# Design review: nanobody variants against an SMI1/KNR4 family protein

The target is an SMI1/KNR4 family protein: MNEHWMNEQLIGINCLQKNDGTIIIFNCFSYSTENKKQHFCVPVCDTTVESIEKYNDDIWTYFEKFSNEIIIDNKFKIYGGEGSMGNEGFIACVDLSDNLLWAIFLTDSNPFYKIEFENNQILAYSSNNLLYKINFSHPERIDIEYKEWS

The starting nanobody, numbered sequentially along its chain, is: EVQLVESGGGLVQPGGSLRLSCAASGFTISEYAMSWVRQAPGKGLEWIGVILKSGRADYNPSLKSLVTISRDNSKNTLYLQMNSLRAEDTATYYCARRARPLIGDSPFALDIWGQGTTVTVSS

All structures and outcomes here are computed predictions, plausible but not verified by measurement.

## 1. V50->I + D58->L + R98->Y

Against the starting nanobody, the first reference, V50->I + D58->L + R98->Y is computed to be strongly unfavorable. In the reference, binder V50 rests on target S84, and binder D58 hydrogen-bonds to target T61, S84 and the Y62 backbone. Binder R98 forms a salt bridge with target E82 and hydrogen bonds to the G83 and S84 backbone. The variant has no reliable pose. Losing both polar networks is a likely cause, though the mutations are not separated.

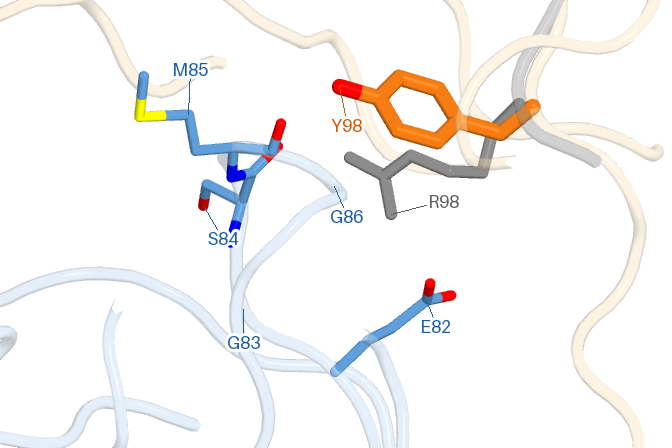
R98->Y laid onto the reference pose, with the old side chain gray, the new one orange and target E82, G83 and S84 blue. Only one of the repeated predictions is pictured each time, with dashes for its possible hydrogen bonds; the text counts only contacts that most of the models share.

## 2. S54->R + D58->S + L102->V

The combination S54->R + D58->S + L102->V is computed to be unfavorable. Binder S54 and L102 only graze target E64 and S127, respectively, and the variant cannot be placed with confidence. Serine may be too short to reproduce the hydrogen bonds of binder D58, but any of the three mutations could contribute.

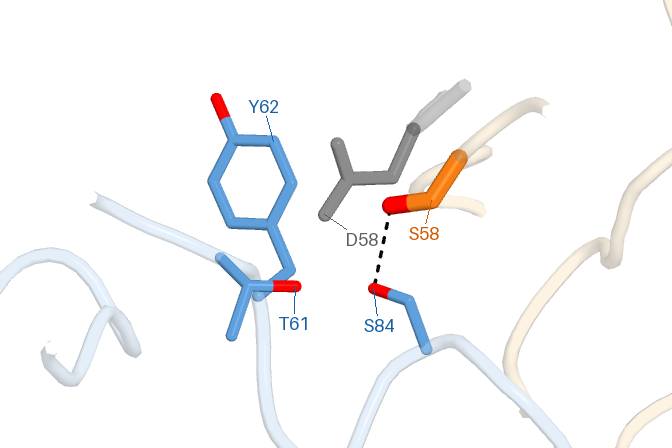
D58->S beside target T61, Y62 and S84.

## 3. G104->P

G104->P, in CDR3, is computed to be strongly favorable and becomes the reference. Glycine's backbone hydrogen bond with target S127 gives way to proline packing against target W149. Binder R100 also gains a salt bridge with target E82, and binder L102 settles against target F66 and P111. Proline restricts the backbone, which may hold the loop in a shape that suits this surface.

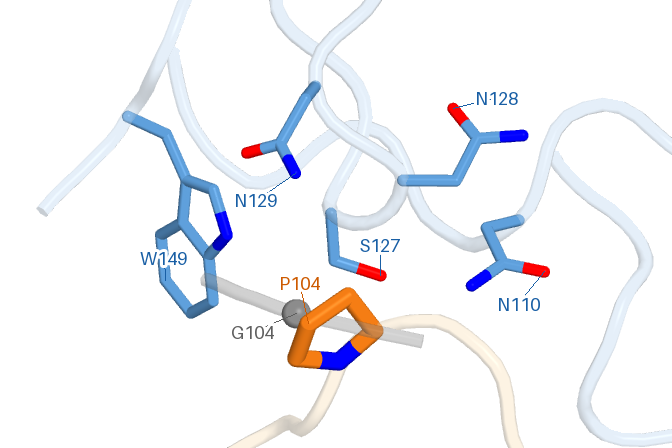
G104->P with target S127, N128 and W149.

## 4. R56->N

R56->N, in CDR2, is computed to be neutral, so the reference stands. Arginine hydrogen-bonds to the target N7 backbone, pairs with E8 and lies against Y62. Asparagine keeps only the Y62 contact, suggesting that the salt bridge brings little net benefit.

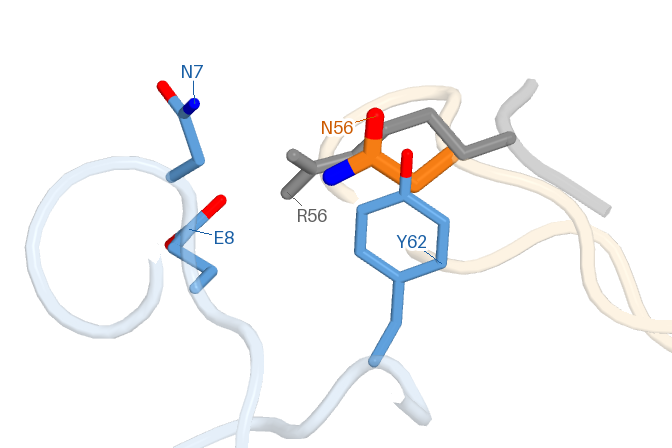
R56->N near target N7, E8 and Y62.

## 5. L102->P

The computed effect of L102->P is negligible, and it is not adopted here. Leucine touches target F66, P111, Y113, S127 and W149, while proline keeps the first three. Its compact ring appears to cover enough of this largely hydrophobic patch.

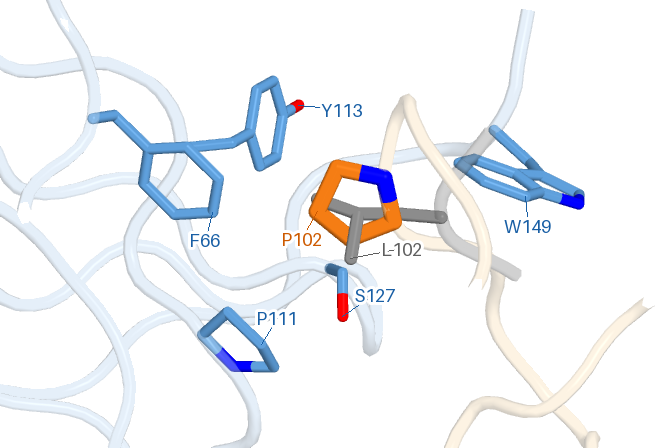
L102->P with target F66, P111, Y113, S127 and W149.

## 6. L102->F + F108->T

Together, L102->F + F108->T are computed to be strongly unfavorable. In the reference, binder L102 occupies the patch around target P111 and binder F108 lies against target M85. No dependable pose emerges for the variant. Phenylalanine may crowd the patch, or small, polar threonine may leave the methionine uncovered.

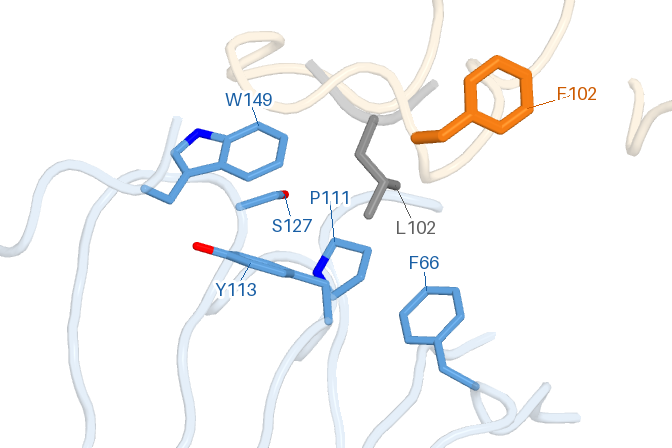
L102->F laid onto the reference pose, with target F66, P111 and Y113.

## 7. R56->Y

R56->Y is computed to be highly unfavorable. The arginine meets target N7, E8 and Y62, but the tyrosine variant has no trustworthy pose to compare. Since asparagine is tolerated, lost charge is an unlikely explanation, and a bulky, rigid ring may simply fit poorly.

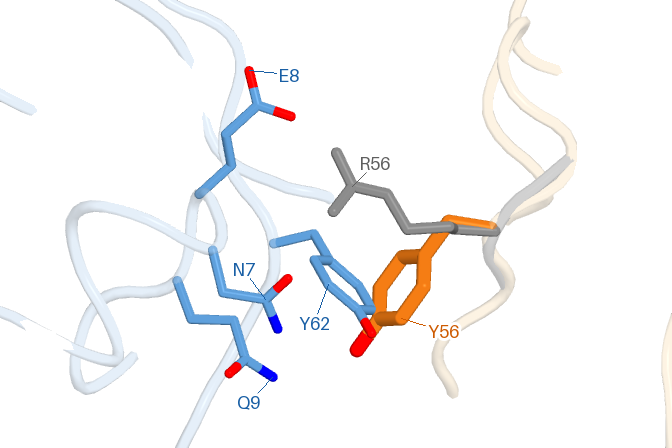
R56->Y laid onto the reference pose, near target N7, E8 and Y62.

## 8. F108->L

On its own, F108->L is computed to be strongly unfavorable. Binder F108, in CDR3, contacts target M85, and with leucine the pose becomes uncertain. Hydrophobicity alone seems insufficient: the ring's size or flatness may support the contact or the loop itself.

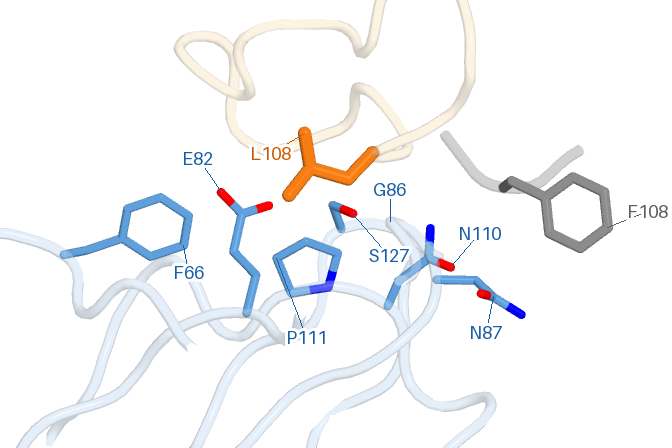
F108->L laid onto the reference pose, with target E82, G86 and N87.

## 9. K53->R + R56->N + L102->P

K53->R + R56->N + L102->P is computed to be favorable, and all three mutations enter the reference. Binder R53 keeps lysine's salt bridge to target E64 and adds packing and a backbone hydrogen bond there. Binder N56 hydrogen-bonds to target E8 in place of the salt bridge. Binder P102 retains leucine's contacts except target W149, while binder R100 loses its pairing with target E82.

The mutations at 56 and 102 are each neutral alone, which points to K53->R, possibly in cooperation with them.

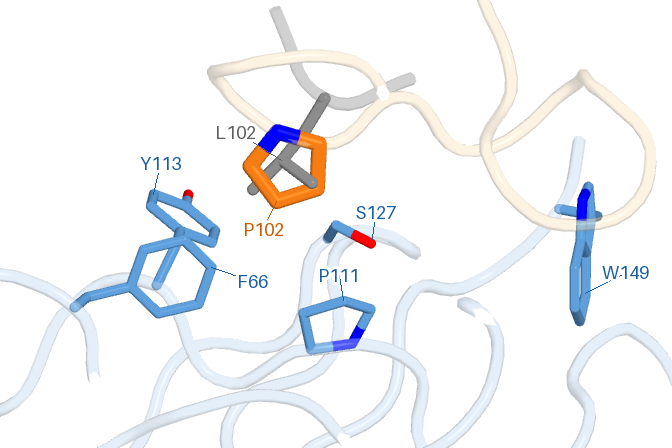
L102->P among target F66, P111, Y113 and S127.

## 10. P104->S

P104->S is computed to be unfavorable. Proline now only brushes target S127 and N128, whereas serine sits against N128. Binder S54 and R100 also gain contacts with target E64 and F66, respectively. These gains do not explain the outcome, so proline's value may lie in stiffening the loop.

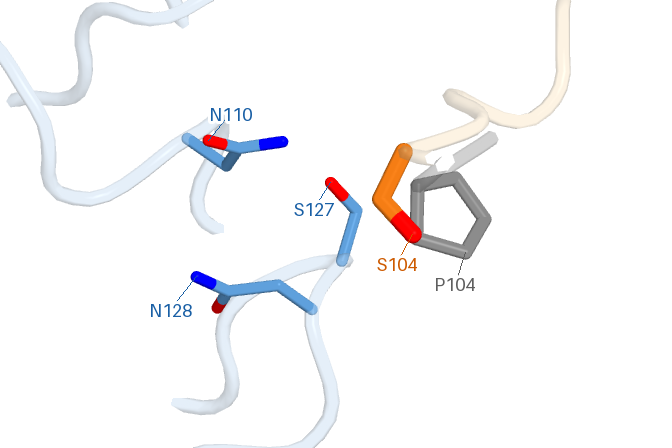
P104->S beside target N110, S127 and N128.

## 11. P102->V

The computed effect of P102->V is strongly unfavorable. Valine keeps target P111 and S127 but loses F66 and Y113, and binder R98 no longer packs against target E82. Unlike leucine or proline, valine branches at its first side-chain carbon, which may shift CDR3 away from the aromatic rings.

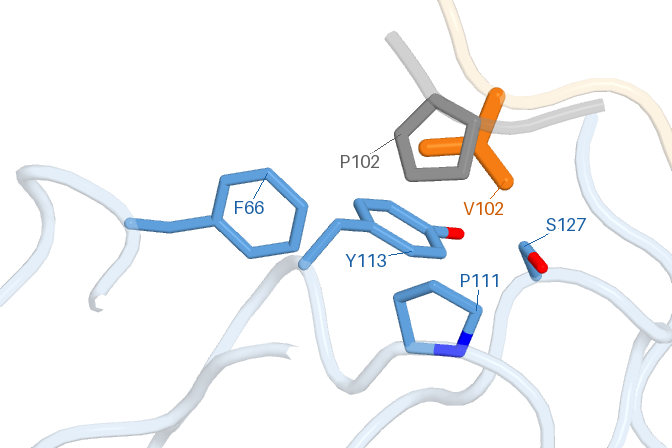
P102->V with target F66, P111, Y113 and S127.

## 12. D58->F + R98->T

D58->F + R98->T is computed to be unfavorable by a wide margin. The variant cannot be positioned reliably. Phenylalanine cannot supply aspartate's hydrogen bonds to target T61, Y62 and S84, and threonine lacks arginine's reach and charge for target E82. Either loss could be responsible.

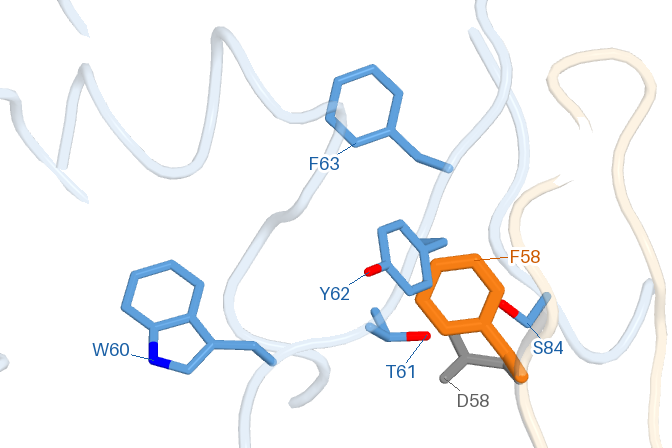
D58->F laid onto the reference pose, with target T61, Y62 and S84.

## 13. L52->R

L52->R, in CDR2, is computed to be strongly unfavorable. Leucine lies against target Y62 and E64, while arginine yields no credible pose. Despite the nearby glutamate, this site seems to need nonpolar packing, perhaps because partly burying a charge is costly.

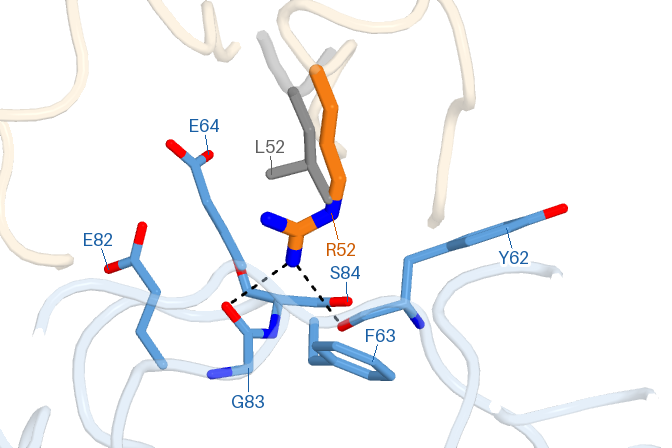
L52->R near target Y62, F63, E64 and E82.

## 14. R53->N + A57->Y

The pair R53->N + A57->Y is computed to be unfavorable. Asparagine preserves the backbone hydrogen bond to target E64 but gives up the salt bridge and packing, and binder P102 loses target S127. Binder position 57 only skims target Y62 either way. The lost charge is the likelier cause, though it is not isolated.

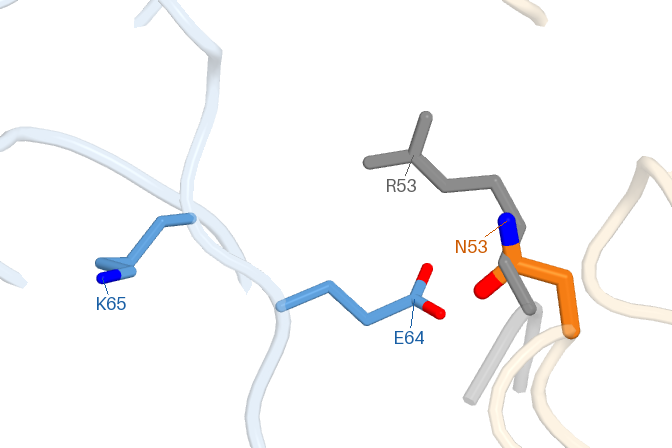
R53->N beside target E64 and K65.

## 15. L52->F + A57->T

L52->F + A57->T is computed to be favorable, and both mutations are carried forward. Phenylalanine keeps leucine's contacts with target Y62 and E64 and extends to F63, G83 and S84. Threonine, like alanine, hardly reaches target Y62. Fuller packing by the ring plausibly explains the gain, but neither mutation is tested alone.

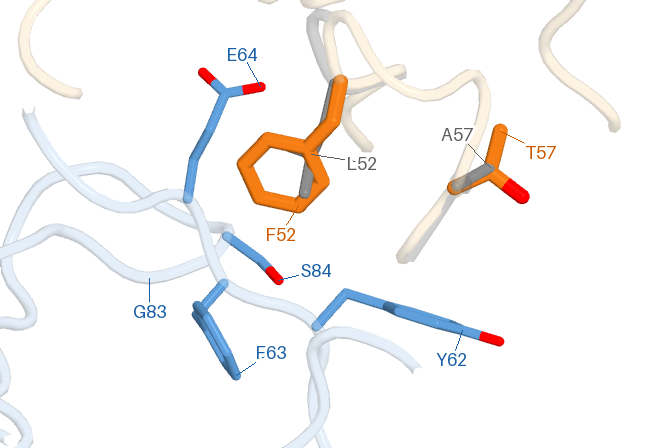
L52->F + A57->T with target Y62, F63, E64, G83 and S84.

## 16. P102->Y

P102->Y is computed to be highly unfavorable. Tyrosine retains target Y113 and S127 and reaches W149, but leaves F66 and P111. It may be too large for the spot that proline fills. As with P102->V, part of the F66, P111 and Y113 patch goes uncovered.

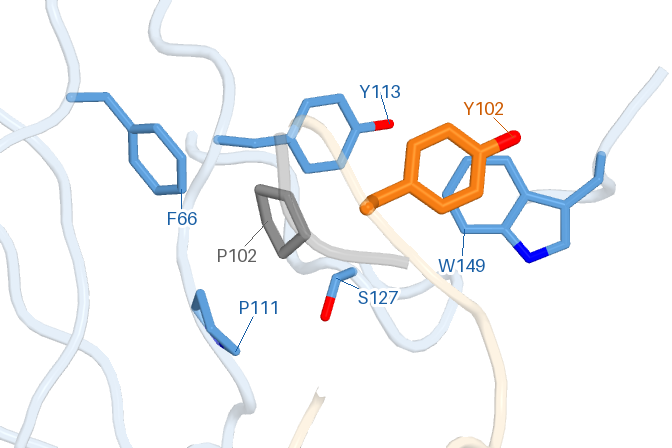
P102->Y among target F66, P111, Y113, S127 and W149.

## 17. F52->L + D58->F

Combining F52->L + D58->F is computed to be strongly unfavorable. Leucine retreats to target Y62 and E64. Binder F58 rests on target T61 and S84 without aspartate's hydrogen bonds, and a new contact between binder R100 and target F66 does not compensate. Both reduced packing and unsatisfied polar groups may contribute.

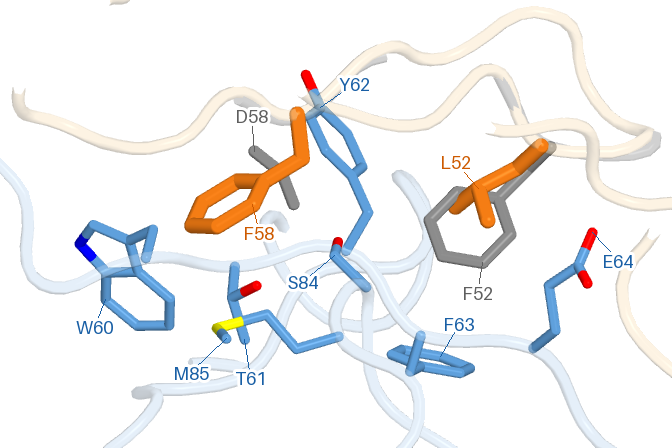
F52->L + D58->F with target T61, Y62, F63, E64 and S84.

## 18. T57->M

T57->M is computed to make little difference, and the reference keeps threonine. Both side chains have only marginal contact with target Y62, which probably explains the tolerance.

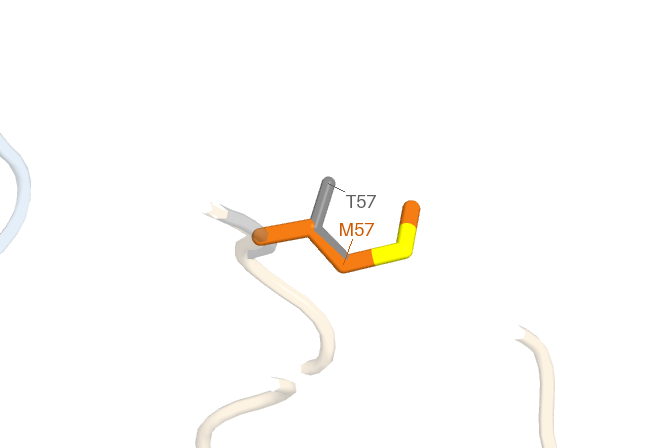
T57->M, with no target residue close enough to draw.

## Final design and what the target wants

The best design is variant 15, carrying L52->F + K53->R + R56->N + A57->T + L102->P + G104->P. It is computed to be strongly favorable relative to the start, with a confidently predicted interface.

Its sequence is: EVQLVESGGGLVQPGGSLRLSCAASGFTISEYAMSWVRQAPGKGLEWIGVIFRSGNTDYNPSLKSLVTISRDNSKNTLYLQMNSLRAEDTATYYCARRARPPIPDSPFALDIWGQGTTVTVSS

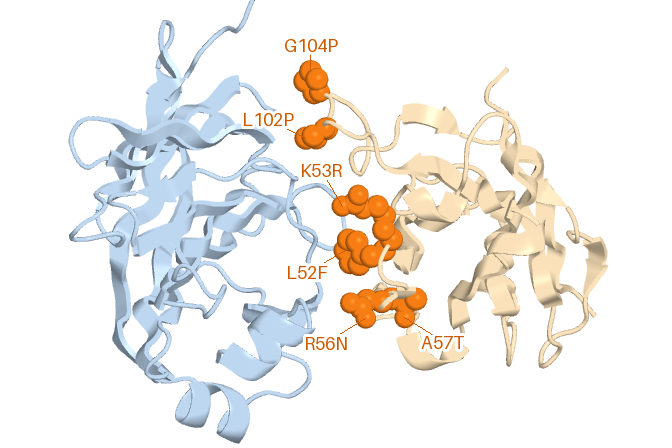
The final complex, with the target pale blue, the binder pale orange and side chains that differ from the start as orange spheres.

The predictions favor two polar anchors on the binder: D58, hydrogen-bonding to target T61, Y62 and S84, and R98, engaging target E82 and the adjoining backbone. Every variant replacing either fares worse, though always alongside other mutations. Binder W47, V50, F108 and A109 enclose the target loop from S84 to G86, and framework K64 pairs with the target's own D58.

In CDR2, the predictions favor phenylalanine at 52 and arginine at 53, both against target E64. Binder position 56 accepts arginine or asparagine, and 57 accepts threonine or methionine. In CDR3, they favor proline at 104, phenylalanine at 108, and proline or leucine at 102 to cover target F66, P111 and Y113 together.

The binder changes predicted to be worth avoiding are arginine at 52, tyrosine at 56, valine or tyrosine at 102, serine at 104, a smaller side chain at 108, and the loss of either polar anchor.